Student: The target is a FeoA family protein from Fusobacterium, possibly one domain of it: MVVPLAFAEQNKYFTIKNINSSSREKITLAEKGICTGNKICLIKNTSDNFIVKIGQCQYVIGFGFARNIMVEC

The starting antibody Fv, numbered sequentially along each chain (H: heavy, L: light), is: VH: EVQLQQSGAELVKPGASVKLSCKASGYTFTDYLMHWVKQRPGQGLEWIGLILPAKGYAYYNEKFKTRATLTVDKSSSTAYMQLSSLTSEDSAVYYCARSDITDENWALDVWGTGTTVTVSS VL: QIVLTQSPALMAASPGEKVTITCSVSSSLNDDDLHWYQQKSETSPKPWIYGASNLASGVPIRFSGSGSGTSYSLTISSLEAEDAATYYCQQHYSLPLTFGGGTKLEIK

This is the structural model for those sequences.
Amino acid sequence: MVVPLAFAEQNKYFTIKNINSSSREKITLAEKGICTGNKICLIKNTSDNFIVKIGQCQYVIGFGFARNIMVEC
Amino acid sequence: EVQLQQSGAELVKPGASVKLSCKASGYTFTDYLMHWVKQRPGQGLEWIGLILPAKGYAYYNEKFKTRATLTVDKSSSTAYMQLSSLTSEDSAVYYCARSDITDENWALDVWGTGTTVTVSS
Amino acid sequence: QIVLTQSPALMAASPGEKVTITCSVSSSLNDDDLHWYQQKSETSPKPWIYGASNLASGVPIRFSGSGSGTSYSLTISSLEAEDAATYYCQQHYSLPLTFGGGTKLEIK
């Protein structure tokens, strides 16, 4: 099942299937290593702040980015 | 034919709780998000929250988070919203509405029939 | 939270007139994150325009949507009597999801 990262189970790694966003937004995410084929983990989320882990790095992204990152559950 | 059939009108006392239902038919229940929206007369539309039926995960508007609970029963394709500690401010029509989980725009493409809740006083 | 301000709140227009309804947004959105709904008296809202400019199924071509960032509009090129309704904009960019206050459109 492919779902937005915003609805992924916390503290599990999932493979990014695609990113439903503009080319500009894709570039911003790719600079953090958030791109198709990579593994991502949702550590914690509030209503609009999503703490994500890629490799050894953690980032905070907004809901608009988190709902556009599609992962395979 | 896709339908969201909501439960009948509720007349309740202040301080009580109400549990509203929204039965889905004509589509795969677990493939869509279910949202809940409040409409008071003259006040427009207010988003309460949403639930992903496949996982049972919910997001809430902070205004409702301490009093509202969203649940689903996958076997009956039914979504529920329980609202507690009711006041006159809760008198409204409550809608369920779905959105396609894979659609990047998340338009609320089908709305339920609405349930009128009246808090007496 | 993102506040959507619709203008005007109430308007009346004659059949055949061009009507424009606006939705001002407190923070810049992605274009795909702004939707419009039509609601007639005593009925549920209906999807009308999604992603700022895409007409929902069954919506007459006299309707159009435009805008980006913080300013969006819904336009009816030639008003019909059946277009009398309340129109709401909605954003999906940030939680909580929010709606505009609505624009009630009446026929003179």

Tutor: Every structure and binding effect here is computed, and none is measured.

Student: H:Thr102, in CDR-H3, grazes target Asn20 and Met70. What does H:T102S do?

Tutor: Predicted binding hardly changes, so the parent sequence stays. Serine still brushes Asn20, and the threonine methyl seems to contribute little.

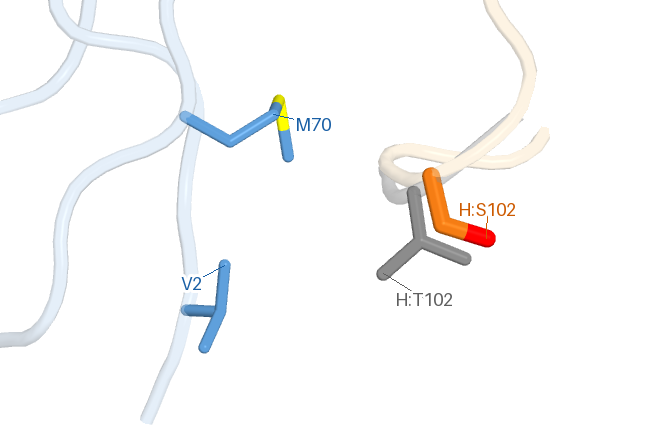
H:T102S near target Val2 and Met70, with the old side chain gray, the new one orange and target residues blue. Throughout, dashed lines are the polar contacts of just the one model drawn; the discussion ignores those that don't recur across predictions.

Student: H:Leu52, in CDR-H2, rests against target Phe7. How does H:L52H fare?

Tutor: Predicted binding is much weaker, and the mutant has no reliable pose. A polar ring probably suits Phe7 less than leucine does, though there are no trustworthy contacts to confirm that.

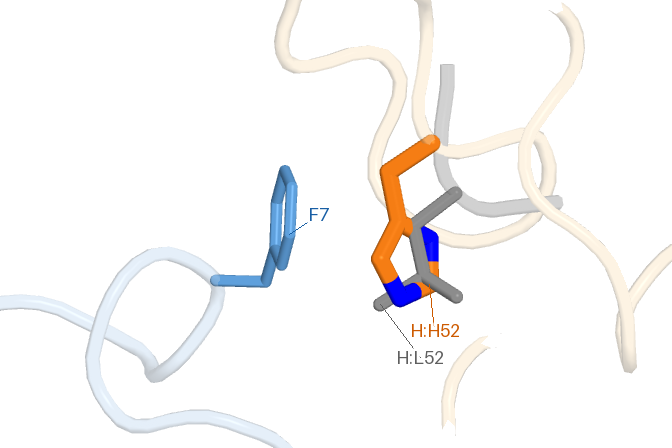
H:L52H beside target Phe7.

Student: What about L:S94G? That CDR-L3 serine hydrogen-bonds to target Asp48.

Tutor: It weakens predicted binding and leaves the pose uncertain. Glycine removes the hydroxyl and also frees the backbone, and this mutant alone cannot separate those effects.

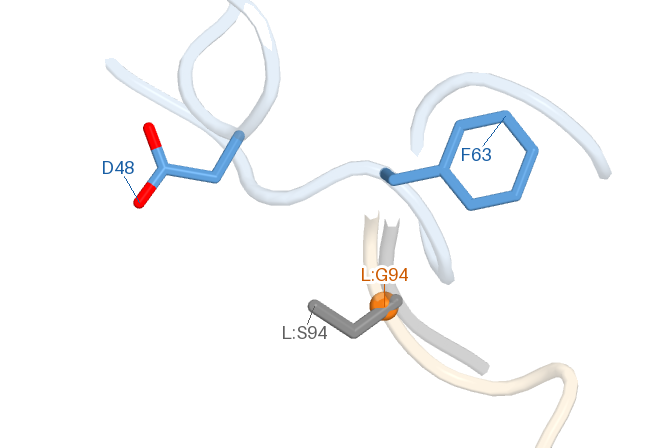
L:S94G with target Asp48 and Phe63.

Student: L:Asp33, in CDR-L1, forms a salt bridge with target Arg67. What happens with L:D33N?

Tutor: Predicted binding is stronger, and this becomes the parent sequence. Asparagine only skims Arg67, while H:Tyr59 loses its close fit with target Ala6 and L:Asn30 its hydrogen bond to target Glu25. Those losses don't explain the gain. Perhaps a neutral amide costs less to bury than a carboxylate.

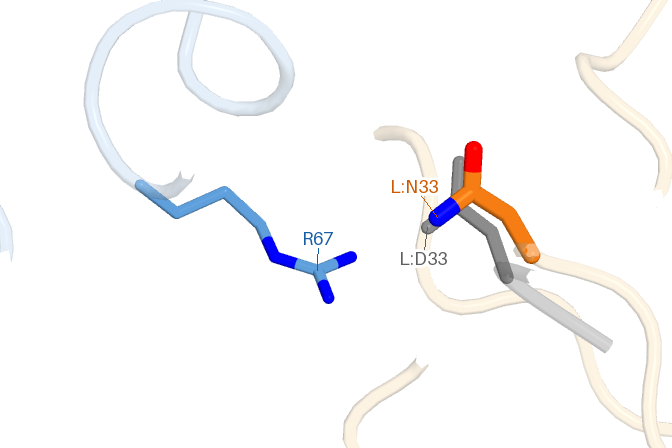
L:D33N next to target Arg67.

Student: H:Trp106, in CDR-H3, lies against target Phe7, Phe63 and Arg67. And H:W106S?

Tutor: Here predicted binding is far weaker, with no dependable pose. In this parent sequence, the complex apparently relies on the broad indole ring, whose surface serine cannot replace.

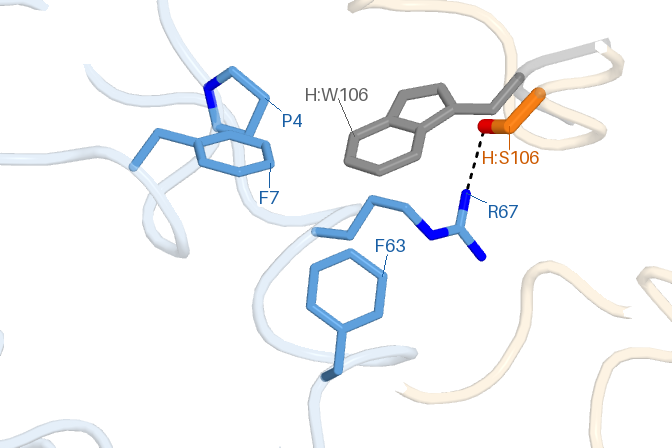
H:W106S among target Pro4, Phe7, Phe63 and Arg67.

Student: H:Tyr57, in CDR-H2, also contacts target Phe7. What comes of H:Y57K?

Tutor: Much stronger predicted binding, so the mutation is carried forward. Lysine keeps the Phe7 contact and hydrogen-bonds to target Asn45 and the Ala6 backbone. Elsewhere, H:Lys55 meets target Val3 and H:Trp106 reaches Pro4. Lysine likely works because its carbon chain can lie along the ring while its amine finds polar partners.

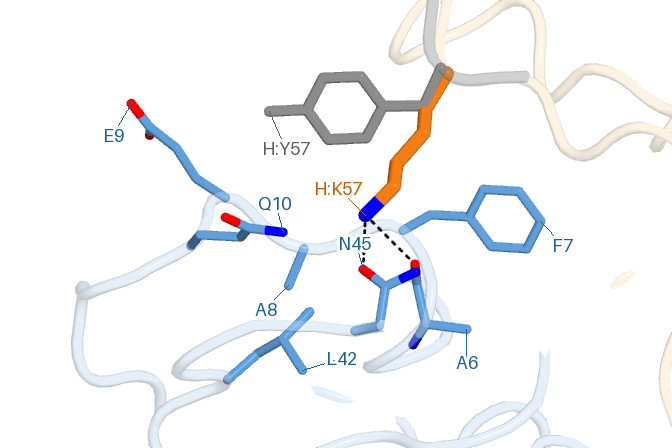
H:Y57K with target Ala6, Phe7, Leu42, Asn45 and nearby residues.

Student: H:Ile101, in CDR-H3, sits against target Pro4. Does H:I101M matter?

Tutor: Predicted binding is about level, and isoleucine stays. Methionine covers Pro4 too, and L:Asn33 gains a hydrogen bond to target Arg67. Either hydrophobic side chain seems adequate.

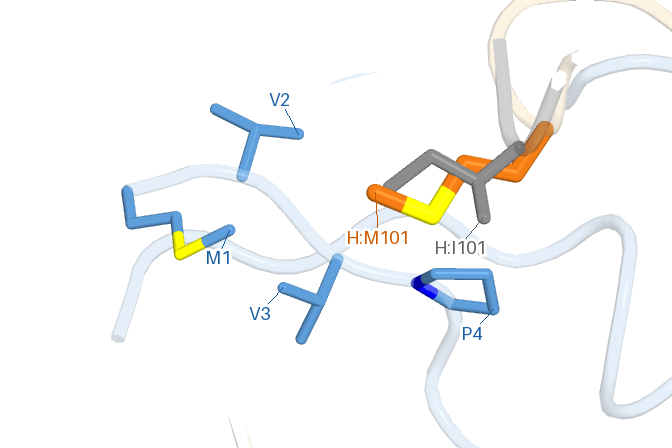
H:I101M by target Met1, Val2, Val3 and Pro4.

Student: H:Lys55, in CDR-H2, leans on target Val3 and Cys73. What does H:K55S give?

Tutor: Weaker predicted binding. Serine loses both contacts and only grazes target Phe7, presumably because it is too short to reach those strand residues.

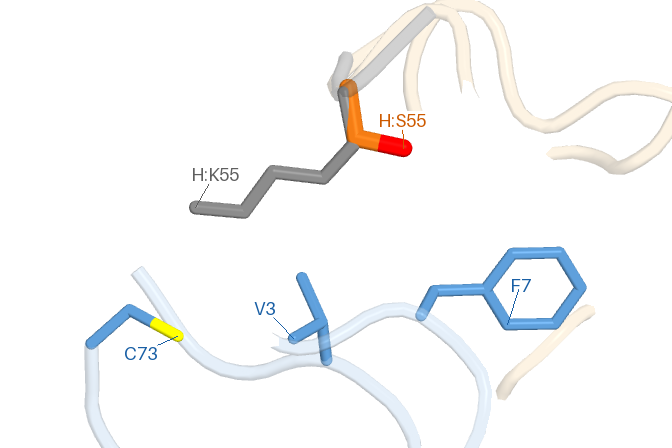
H:K55S with target Val3, Phe7 and Cys73.

Student: H:Asp103, in CDR-H3, has only a glancing contact with target Arg67. How about H:D103P?

Tutor: The prediction is for much weaker binding. Proline itself nestles against target Asn20, Arg67, Asn68 and Met70, with a backbone hydrogen bond to Arg67, and H:Tyr59 gains Ser47. But H:Glu104 loses its own backbone bond to Arg67, H:Lys55 leaves Val3, and H:Trp106 leaves Pro4. Proline may reshape the loop at its neighbours' expense.

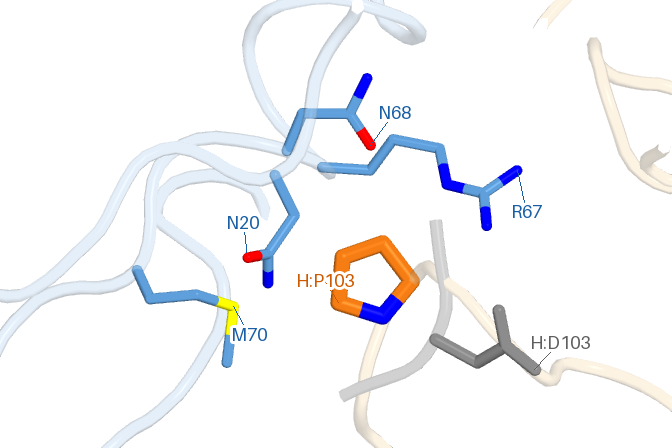
H:D103P amid target Asn20, Arg67, Asn68 and Met70.

Student: Back at L:Ser94, with its hydrogen bond to target Asp48, what does L:S94Y do?

Tutor: Predicted binding is essentially unchanged, and serine remains. Tyrosine just brushes Asp48, so the hydrogen bond looks dispensable. Glycine's problem may instead be flexibility.

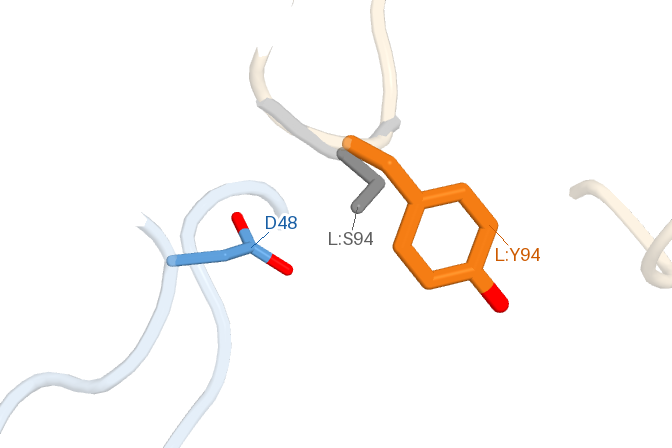
L:S94Y beside target Asp48.

Student: H:Asn105, in CDR-H3, lightly touches target Arg67. What follows from H:N105Y?

Tutor: Predicted binding strengthens, and tyrosine joins the parent sequence. It too makes little contact with Arg67, but L:Asp31 now forms a salt bridge with that arginine. The benefit may be indirect, through how the loops settle together.

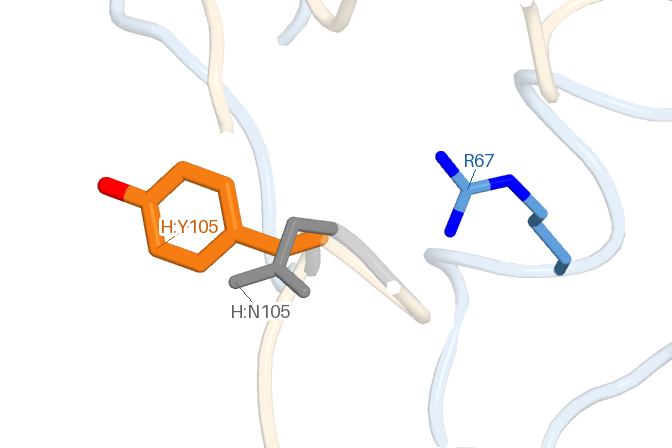
H:N105Y near target Arg67.

Student: H:Leu33, in CDR-H1, presses on target Phe7. What is the effect of H:L33E?

Tutor: There is little difference in predicted binding, so leucine is kept. Glutamate retains Phe7 and adds a salt bridge to target Arg67, while H:Lys55 and H:Tyr59 gain contacts. However, H:Ala54 leaves target Met1, H:Trp106 leaves Pro4, and H:Glu104 loses its backbone bond to Arg67. The changes plausibly cancel.

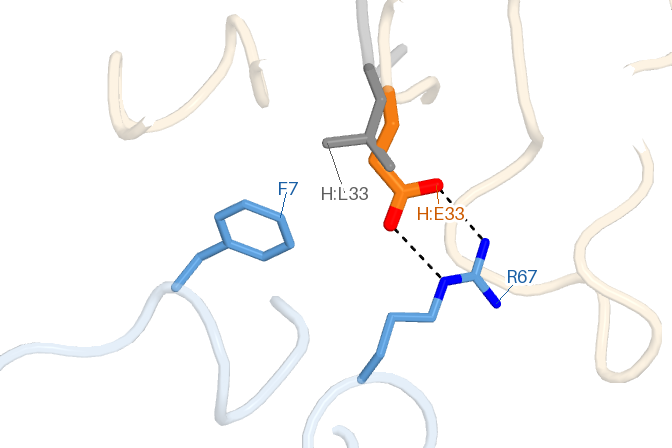
H:L33E with target Phe7 and Arg67.

Student: And if L:S94N replaces the serine that bonds to target Asp48?

Tutor: Predicted binding holds about steady, and the parent sequence stands. Asparagine has no consistent target contact, L:Leu95 lets go of Asp48, and the L:Asp31 salt bridge disappears. New hydrogen bonds from L:His92 to target Arg67 and L:Tyr93 to Glu25 may compensate. Again, serine's own bond seems optional.

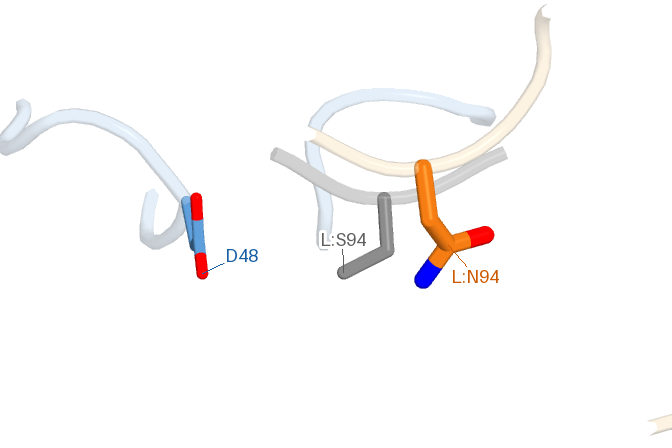
L:S94N beside target Asp48.

Student: L:Tyr93, in CDR-L3, lies against target Gly64, and their backbones share a hydrogen bond. What about L:Y93L?

Tutor: It leaves predicted binding much as it was, and is not adopted. The backbone bond survives without the ring's contact. L:Asn30 regains target Glu25, while the L:Asp31 salt bridge and the H:Ala54 contact with Met1 go. The main chain probably matters more than the ring here.

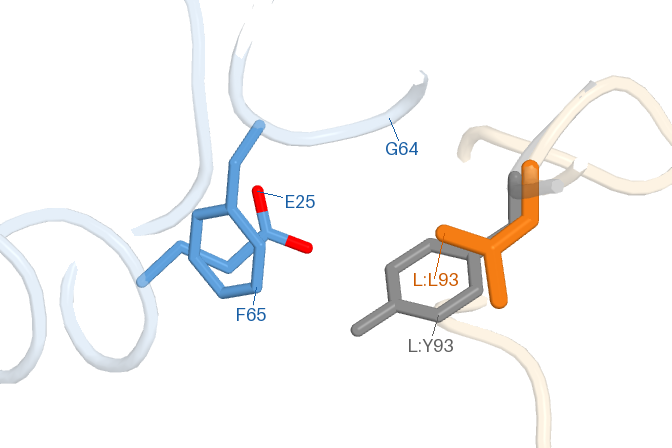
L:Y93L with target Glu25, Gly64 and Phe65.

Student: Returning to H:Leu52 and its contact with target Phe7, how does H:L52P do?

Tutor: Predicted binding is weaker. Proline still meets Phe7, but H:Lys57 loses both that ring and its bond to the target Ala6 backbone, and H:Ala54 loses Met1. Together with histidine, this suggests that leucine both suits Phe7 and supports the shape of CDR-H2.

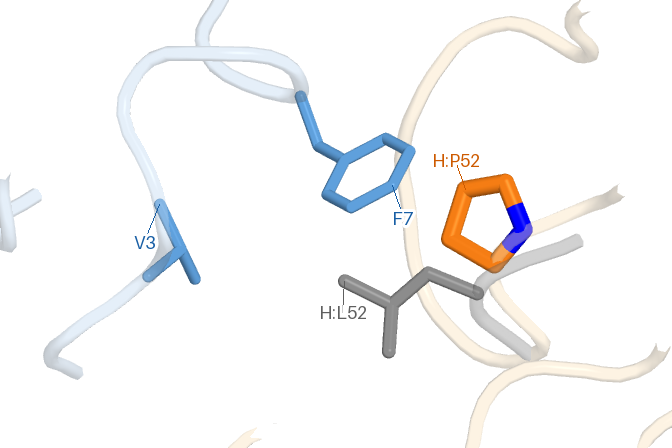
H:L52P near target Val3 and Phe7.

Student: H:Trp106 now touches target Pro4 as well as Phe7, Phe63 and Arg67. What does H:W106S do in this parent sequence?

Tutor: This time predicted binding barely moves, though tryptophan is retained. Serine hydrogen-bonds to Arg67, H:Leu50 reaches Phe63, H:Ile101 makes a backbone bond to target Asn20, and H:Glu104 shifts from Asn20 to Ser21. The Met1 contact and the L:Asp31 salt bridge are lost. H:Y57K and H:N105Y have both arrived since the earlier attempt and may make the ring less necessary, but neither can be credited alone.

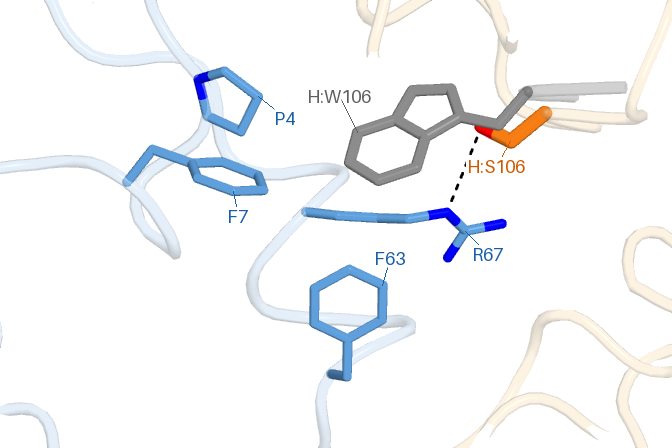
H:W106S with target Pro4, Phe7, Phe63 and Arg67.

Student: Which design comes out best overall?

Tutor: The one carrying L:D33N, H:Y57K and H:N105Y. Its predicted binding is much stronger than the starting antibody's, and its interface is modelled with confidence.

Its sequence is: VH: EVQLQQSGAELVKPGASVKLSCKASGYTFTDYLMHWVKQRPGQGLEWIGLILPAKGKAYYNEKFKTRATLTVDKSSSTAYMQLSSLTSEDSAVYYCARSDITDEYWALDVWGTGTTVTVSS VL: QIVLTQSPALMAASPGEKVTITCSVSSSLNDDNLHWYQQKSETSPKPWIYGASNLASGVPIRFSGSGSGTSYSLTISSLEAEDAATYYCQQHYSLPLTFGGGTKLEIK

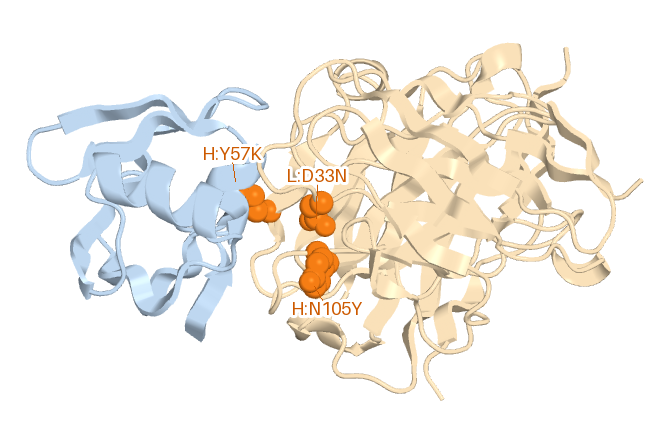
The final complex, with the target pale blue, the binder pale orange and side chains that differ from the start as orange spheres.

Student: So what does this target want from a binder?

Tutor: The predictions favor a nonpolar surround for target Phe7, here built from H:Leu33, H:Leu50, H:Leu52, H:Tyr59 and H:Trp106. They favor lysine at H:57, which combines contact with that ring and a hydrogen bond to the Ala6 backbone. A long side chain at H:55 reaches target Val3, and a hydrophobic one at H:101 covers Pro4.

Around target Arg67, they favor neutral asparagine at L:33 and tyrosine at H:105. That arginine is held by the backbones of H:Glu104 and L:His92 and by L:Asp31, yet a salt bridge to it does not guarantee stronger predicted binding. CDR-L3 adds backbone bonds to target Gly64 and Asp48, with L:Leu95 and L:Leu97 against Phe63, and tolerates some side-chain variety at L:93 and L:94.

The predictions argue against histidine or proline at H:52, serine at H:55, proline at H:103 and glycine at L:94. Tryptophan is the safer choice at H:106, since serine is tolerated in only one of the two backgrounds tried.